Shaping an antibody against a lupin TPR1-like protein

The starting design was an antibody Fv seated on a largely helical face of a TPR1-like, CTLH domain-containing protein from Lupinus, possibly a single domain of it. All structures and binding effects here came from computation, not measurement.

Target: MDSSSNDLGLLLISHYLQERGFHETARTLERESRVIFNLDYFASQIREGLFDTAEEYLSAFTKASDNWMSARVIYLVKQLKLIEALYETYAQSIVEREFTQFETINPRITDEAIKLVEMRNPRSHPMLQNFHRQSMRMRVAEEVKGIIRTNPIFRGKLEYPTFQVTLQRLINMADITNGPNGRVISLFNNRYNSIGRN

Starting design: VH: EVQLVESGGGLVQPGGSLRLSCAASGFTISSSWMSWVRQAPGKGLEWVSVIYTAGFIYYADSVKGRFTISRHNSKNTLYLQMNSLRAEDTAVYYCARDKFDIDVWGQGTTVTVSS VL: DIVMTQSPSFLSASVGDRVTITCRASQGGPYANFAWYQQKPGKAPKLLIYAASSLQSGVPSRFSGSGSGTEFTLTISSLQPEDFATYYCQQYDIAGYSTFGQGTKLEIK

In silico complex, binder last:
Amino acid sequence: MDSSSNDLGLLLISHYLQERGFHETARTLERESRVIFNLDYFASQIREGLFDTAEEYLSAFTKASDNWMSARVIYLVKQLKLIEALYETYAQSIVEREFTQFETINPRITDEAIKLVEMRNPRSHPMLQNFHRQSMRMRVAEEVKGIIRTNPIFRGKLEYPTFQVTLQRLINMADITNGPNGRVISLFNNRYNSIGRN
Amino acid sequence: EVQLVESGGGLVQPGGSLRLSCAASGFTISSSWMSWVRQAPGKGLEWVSVIYTAGFIYYADSVKGRFTISRHNSKNTLYLQMNSLRAEDTAVYYCARDKFDIDVWGQGTTVTVSS
Amino acid sequence: DIVMTQSPSFLSASVGDRVTITCRASQGGPYANFAWYQQKPGKAPKLLIYAASSLQSGVPSRFSGSGSGTEFTLTISSLQPEDFATYYCQQYDIAGYSTFGQGTKLEIK
């Protein structure tokens, strides 16, 4: 998978979609191409309580078995989702469907989740004594951002290069095959001019 | 410039309670993970508890149900409420700044649980 | 609980020696984060190595860390007089629970 020129083209398209406000399309491009992980978008989904959307976006880039940083991000989002569902009827389903992935990684995580949903009064759990939904969402969002910044899987994927920088990089790559002529049109297209080597 | 200063240690009878305090300076505790680590006389280090920036709290099994970690962000202070104290809780208690490694330690405060 | 076992528990060595301390986690696997600490009598511990192999700022380059999975090693390439101390390993699991090794006391021979 050669990432040089294809990645530059995808970065230009990603930049354009962002600048024009095509947010849903930009997210789909990011998920399919993996050239950029929009960290602010991911964090915003957590702050808004859209945990399934956040998990789906993240899953295009990493899984819990990849490394401890990925495993912890996935854990924090799922733990927050579980805690919020303790005020709802579906908390048991979350543990049964979504926490089994941790059994081989860290079985204490699964065991503690089971204990939490089996409590007679889960709202009395010490973890929930000072539970504040919006505050907890913001804190989780900030922690997962910090972890992702250190995660090698996301290296080089967290910053949008400027359109000008990205375009210049693509032009420079094309110009290597054309030679030393400085004409702008020839930099974009070998068909216009066969420029001698520099 | 970055410092952690513990206080509140002392002599207490078994079954008693103490609250330890840790004043932080040079950084904001709400933006860091904060931990308590203890060391019994002549023994090794034992992790006690952590409070993460996300607000999740974890305890070592030896103290779960008896100890409560908390923080007061506007006072920049970490606390450890210790209840139902036992002789084996006798130790120097360190306050710690944590990021999956402890880069800042306090000097410790001594808790002695003895009849 | 994860048990962290250091080997050896005691080590006697001379200035200039190469010293190796090993730490093994009973579980937690490749996902454990790992650190090494030095502690001198009457003092708080000091971080030496984080993320298994990264040298903390201000720590002499004679200290190095290596390892992955459940087994990790601290090496002192040429022992100095100030290196006689007790050394601890520490790991974190992905939930945030942590465990220290029992310590390795390094004494002058």

Numbering ran sequentially along each chain. Heavy-chain Phe56 lay against the target's Leu76, Gln79, Ile83, Met127, Met136 and Val140, and light-chain Ile94 against its Trp68, Ala71, Arg72, Phe102 and Ile109. Each round was compared with the baseline, the best design up to then.

The first round changed heavy-chain tyrosine 52 to serine and light-chain alanine 95 to leucine. The tyrosine had rested on the target's Arg72, the alanine on Tyr75 and Ile109. The predicted effect on binding was strongly unfavorable. No reliable pose emerged, but leucine may have crowded a tight space, or serine offered too little reach.

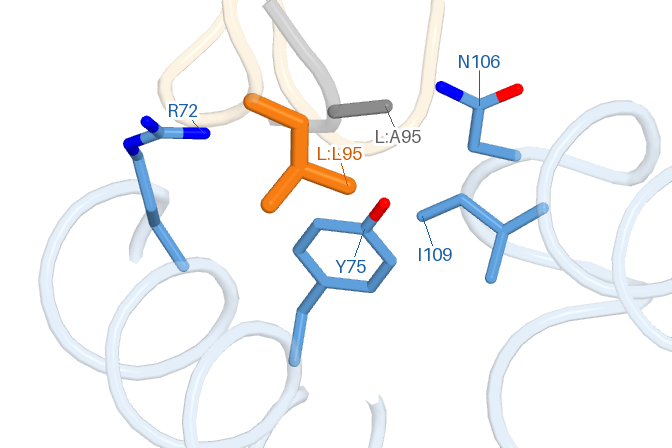
Light-chain alanine 95 to leucine, laid onto the earlier pose near Tyr75 and Ile109, with the old side chain gray, the new one orange and target residues blue. Each close-up shows one of several predicted models, with close polar atoms joined by dashes; the discussion ignores those that don't recur across predictions.

Round two swapped light-chain tyrosine 31 to aspartate and light-chain tyrosine 97 to leucine. The former had grazed the target's Trp68, and the latter had leaned on Arg108. The computed verdict was much weaker binding. Placement was uncertain, though losing a ring that could lie along arginine plausibly contributed.

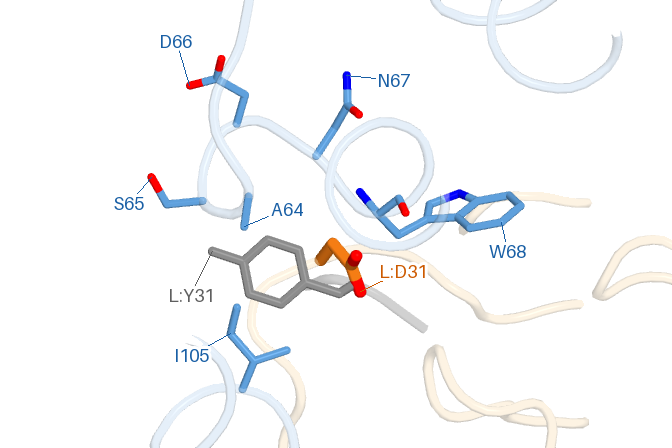
Light-chain tyrosine 31 to aspartate, near the target's Ser65, Trp68 and Ile105.

Round three changed heavy-chain phenylalanine 100 to glutamate, at the target's Arg72, and light-chain isoleucine 94 to leucine, in the pocket beside Trp68. The baseline was predicted to remain the better binder. Without a dependable pose, the contacts could not explain why.

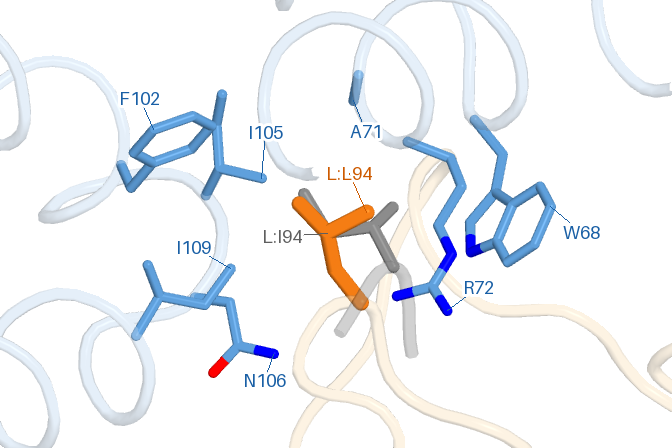
Light-chain isoleucine 94 to leucine, among the target's Trp68, Arg72, Phe102 and Ile109.

Round four changed heavy-chain phenylalanine 100 to valine, again at the target's Arg72, and light-chain proline 30 to lysine, where there had been no lasting contact. The pair appeared to improve predicted binding and became the baseline. Val100 met the target's Trp68, Lys30 made a backbone-to-backbone hydrogen bond with it, and heavy-chain Trp33 bonded to Glu143. Removing proline, which restricts the backbone and lacks an amide hydrogen, may have helped.

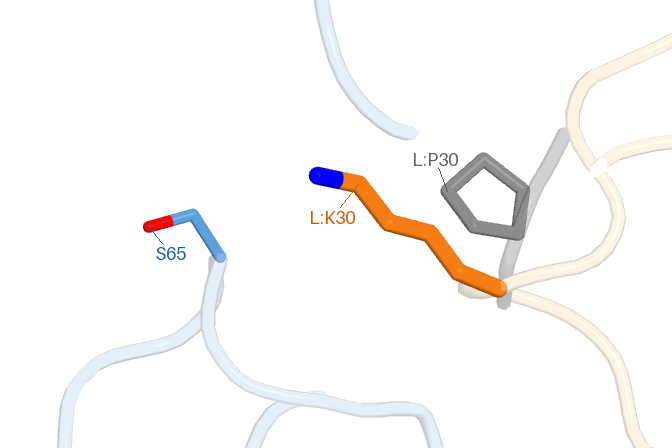
Light-chain proline 30 to lysine, beside the target's Ser65.

Round five swapped heavy-chain alanine 54 to glutamate and heavy-chain isoleucine 57 to valine. Ala54 had touched the target's Arg139 and Val140, its backbone bonding to Glu143, while Ile57 had skimmed the region around Met127. This variant was expected to bind far more loosely. Its pose was unresolved, but a larger, acidic side chain may have fitted poorly beside Val140 and Glu143.

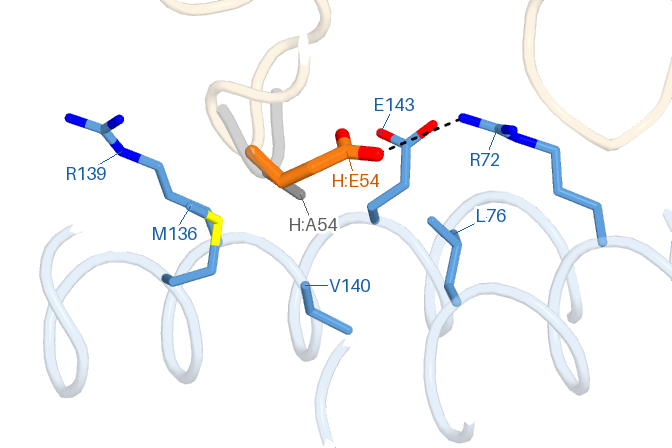
Heavy-chain alanine 54 to glutamate, near the target's Arg139, Val140 and Glu143.

Round six changed heavy-chain alanine 54 to tryptophan, beside the target's Val140, and heavy-chain phenylalanine 56 to histidine, on the patch around Ile83. Introducing them lowered predicted binding. Trp54 took over the target's Leu76, Ile83, Met136 and Val140, leaving His56 only Met127. The bulkier neighbor apparently could not replace the phenylalanine's fit.

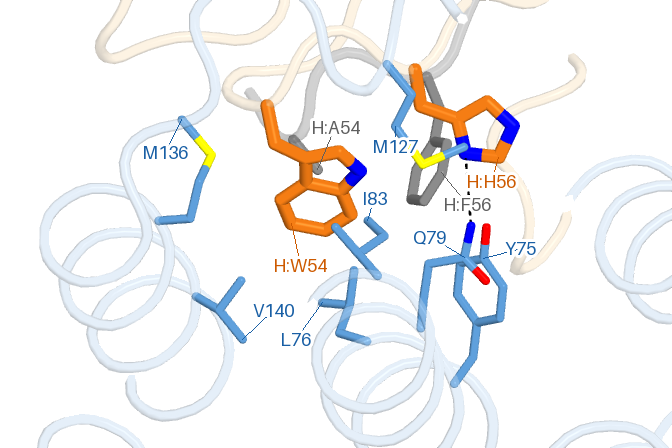
Heavy-chain alanine 54 to tryptophan and phenylalanine 56 to histidine near the target's Leu76, Ile83 and Met127, with the old binder laid onto the new pose.

Round seven swapped heavy-chain tyrosine 52 to glutamine and light-chain tyrosine 92 to serine. Tyr52 had contacted the target's Arg72 and Glu143, and the Tyr92 backbone had bonded to Trp68. The modelled effect was favorable, and both swaps joined the baseline. The pose shifted: Ser92 made no steady contact, heavy-chain Phe56 traded the target's Met136 for Leu116, and Gln52 hydrogen-bonded to Tyr75 and Gln79. Its amide probably reached partners that the earlier serine could not.

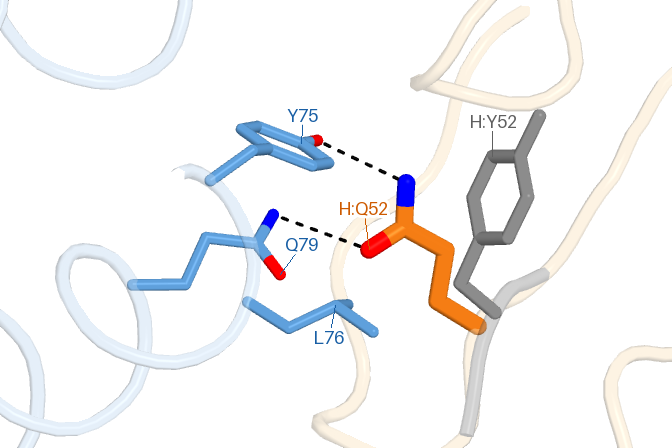
Heavy-chain tyrosine 52 to glutamine near the target's Tyr75 and Gln79, with the old binder laid onto the new pose.

Round eight changed light-chain lysine 30 to glutamate and light-chain isoleucine 94 to leucine. Lys30 had bonded to the backbone of the target's Ser65 and Trp68, while Ile94 had filled its pocket and bonded through its backbone to Arg72. The computed call was unfavorable. Glu30 merely brushed Ser65, and Leu94 lost Trp68, Ile105 and the Arg72 bond. Glutamate's side chain cannot donate a hydrogen bond as lysine's can, and leucine branches farther from the backbone, so either may have loosened the fit.

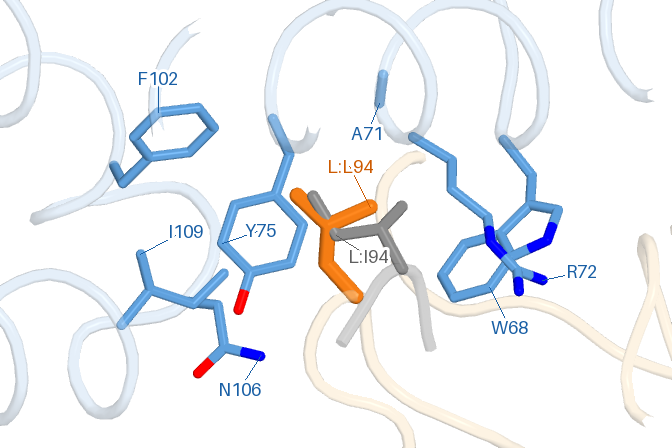
Light-chain isoleucine 94 to leucine, among the target's Trp68, Arg72, Tyr75 and Phe102.

Round nine swapped heavy-chain phenylalanine 56 to asparagine and light-chain tyrosine 31 to arginine. Phe56 had covered the target's Gln79, Ile83, Leu116 and Met127, and Tyr31 its Ser65 and Ile105. The baseline was predicted to bind far better. In a shifted pose, Asn56 lost Ile83 and Leu116, and Arg31 kept only Ile105. A small amide was probably a poor cover for those greasy side chains.

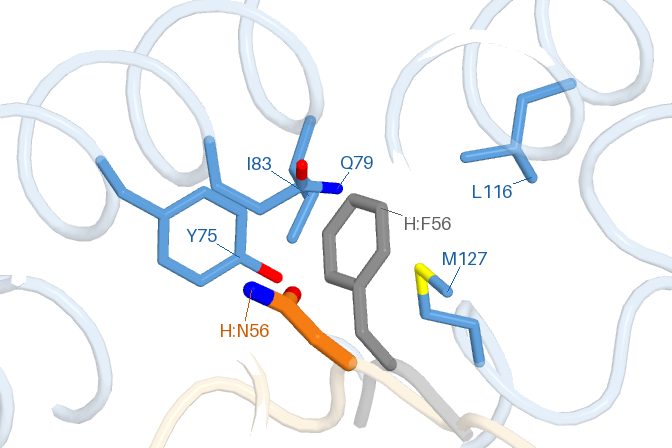
Heavy-chain phenylalanine 56 to asparagine, near the target's Gln79, Ile83, Leu116 and Met127.

Round ten changed heavy-chain serine 30 to phenylalanine, just within reach of the target's Arg139, and heavy-chain phenylalanine 56 to tryptophan, on the Ile83 patch. These appeared to have little effect on modelled binding, and the baseline stood. Phe30 remained peripheral, while Trp56 kept the patch and added the target's Leu82, Glu112 and Ala113. Phenylalanine perhaps already covered what mattered.

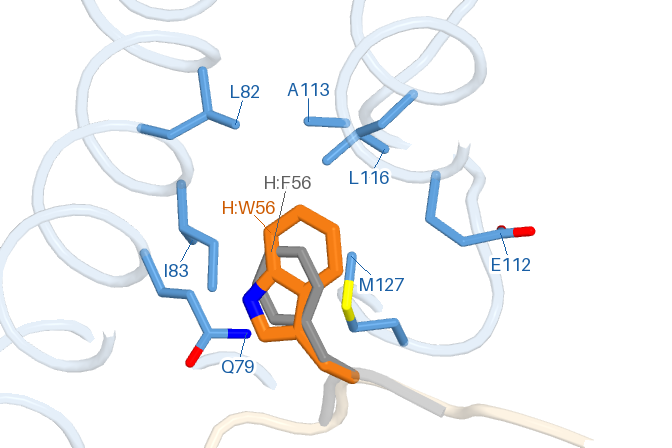
Heavy-chain phenylalanine 56 to tryptophan, near the target's Leu82, Ile83, Leu116 and Met127.

Round eleven swapped heavy-chain glycine 55 to asparagine and heavy-chain valine 100 to threonine. The glycine had grazed the target's Met127, and the valine had touched Trp68. The variant was expected to bind about as before and was not kept. Asn55 stayed at the margin, and Thr100 retained Trp68, probably because threonine shares valine's shape.

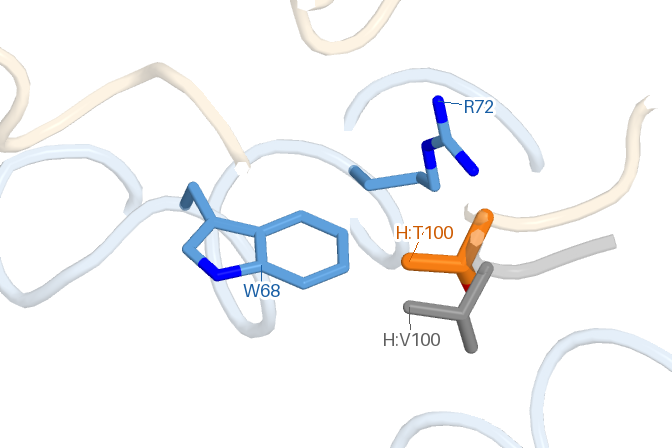
Heavy-chain valine 100 to threonine, beside the target's Trp68 and Arg72.

Round twelve changed light-chain aspartate 93 to glutamate and light-chain isoleucine 94 to tryptophan. Asp93 had hydrogen-bonded to the target's Asn106, and both backbones had bonded to Arg72, with Ile94 in its pocket. Introducing them sharply lowered predicted binding. No trustworthy pose resulted, but a pocket apparently sensitive even to leucine was unlikely to accept tryptophan.

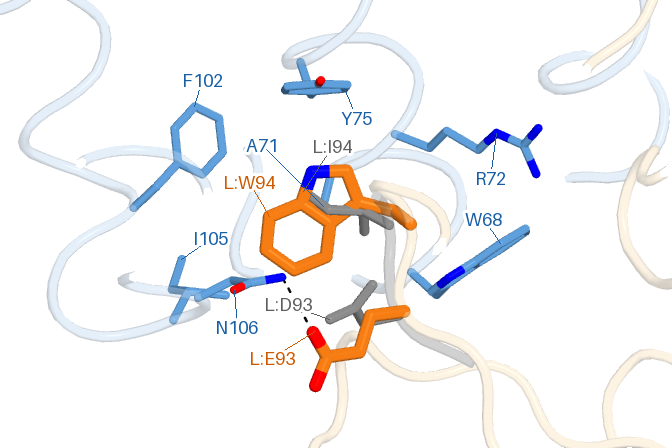
Light-chain isoleucine 94 to tryptophan and aspartate 93 to glutamate, near the target's Trp68, Arg72 and Asn106.

Round thirteen swapped heavy-chain glycine 55 to leucine, at the fringe of the target's Met127, and heavy-chain phenylalanine 56 to histidine, on the Ile83 patch. The computed effect was strongly unfavorable. Leu55 took the target's Ile83 and Leu116, while His56 hydrogen-bonded to Tyr75 and Gln79 and heavy-chain Trp33 lost Glu143. The new bonds apparently did not repay the loss of a large nonpolar ring.

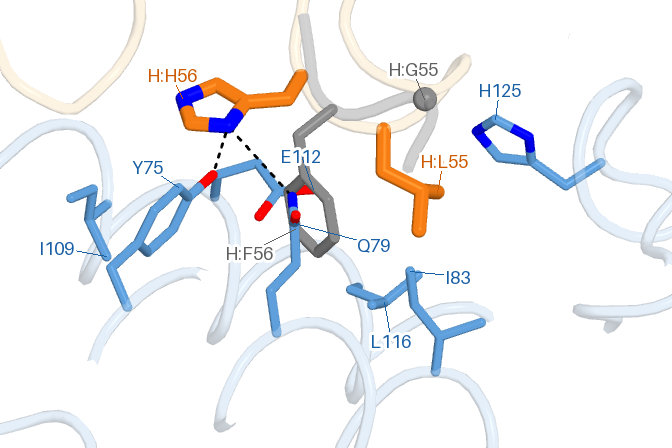
Heavy-chain phenylalanine 56 to histidine and glycine 55 to leucine, near the target's Tyr75, Gln79, Ile83 and Leu116.

Round fourteen changed heavy-chain glycine 55 to aspartate, by the target's Met127, and light-chain isoleucine 94 to leucine, in the Trp68 pocket. The prediction was weaker binding. Asp55 gained a salt bridge with the target's Arg139, but Leu94 lost Ile105 and the Arg72 bond. As in round eight, heavy-chain Tyr58 also lost its bond to Tyr75. The repetition pointed toward leucine, although it was never tested alone.

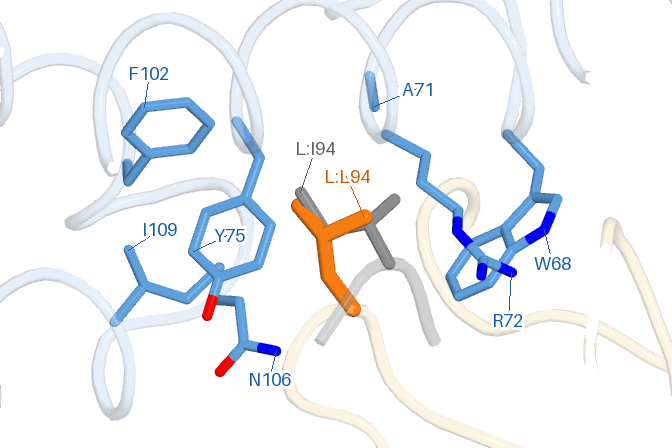
Light-chain isoleucine 94 to leucine, beside the target's Ala71, Arg72, Tyr75 and Ile109.

Round fifteen swapped heavy-chain threonine 53 to tyrosine and light-chain tyrosine 97 to phenylalanine. Thr53 had touched the target's Arg139 and bonded to Glu143, while Tyr97 had lain on and bonded to Arg108. The variant was predicted to outperform the baseline and replaced it. Tyr53 spread across the target's Met136, Arg139, Val140 and Glu143, and Phe97 lay on Asn106 and Arg108. Broader packing plausibly outweighed the lost hydrogen bonds.

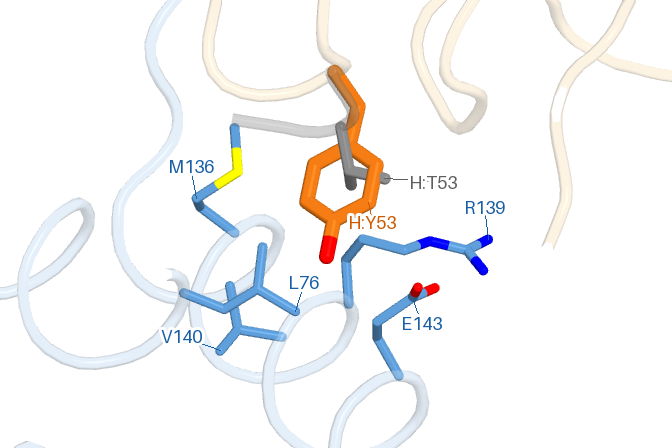
Heavy-chain threonine 53 to tyrosine, near the target's Met136, Arg139, Val140 and Glu143.

That design was the best overall, with a confidently modelled interface and far better predicted binding than the start. It carried heavy-chain Gln52, Tyr53 and Val100 and light-chain Lys30, Ser92 and Phe97.

Final design: VH: EVQLVESGGGLVQPGGSLRLSCAASGFTISSSWMSWVRQAPGKGLEWVSVIQYAGFIYYADSVKGRFTISRHNSKNTLYLQMNSLRAEDTAVYYCARDKVDIDVWGQGTTVTVSS VL: DIVMTQSPSFLSASVGDRVTITCRASQGGKYANFAWYQQKPGKAPKLLIYAASSLQSGVPSRFSGSGSGTEFTLTISSLQPEDFATYYCQQSDIAGFSTFGQGTKLEIK

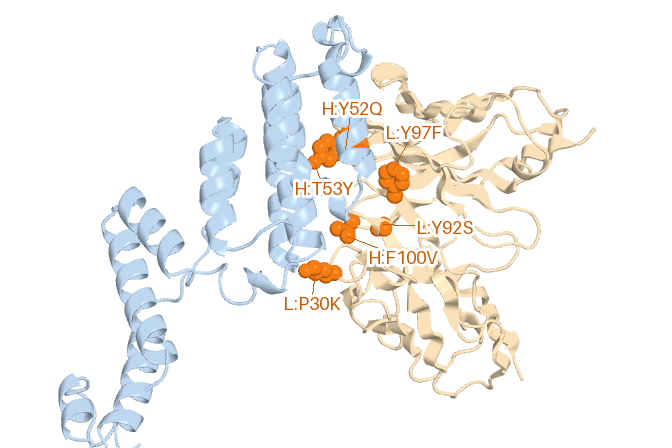
The final complex, with the target pale blue, the binder pale orange and the side chains that differ from the start as orange spheres.

Because swaps came in pairs, each position's preference remained an inference. On the heavy chain, the predictions favored phenylalanine or tryptophan at 56 over the target's Ile83, Leu116 and Met127, glutamine at 52 for Tyr75 and Gln79, tyrosine at 53 along the Met136 to Glu143 stretch, and a small branched residue at 100 against Trp68. On the light chain, they favored isoleucine at 94 in the pocket between Trp68 and Ile109, flanked by Asp93 and Ala95, with lysine at 30 near Ser65 and an aromatic ring at 97 on Arg108. They argued against smaller polar residues at heavy-chain 56, added bulk at heavy-chain 54, charge at light-chain 31, and leucine or tryptophan at light-chain 94.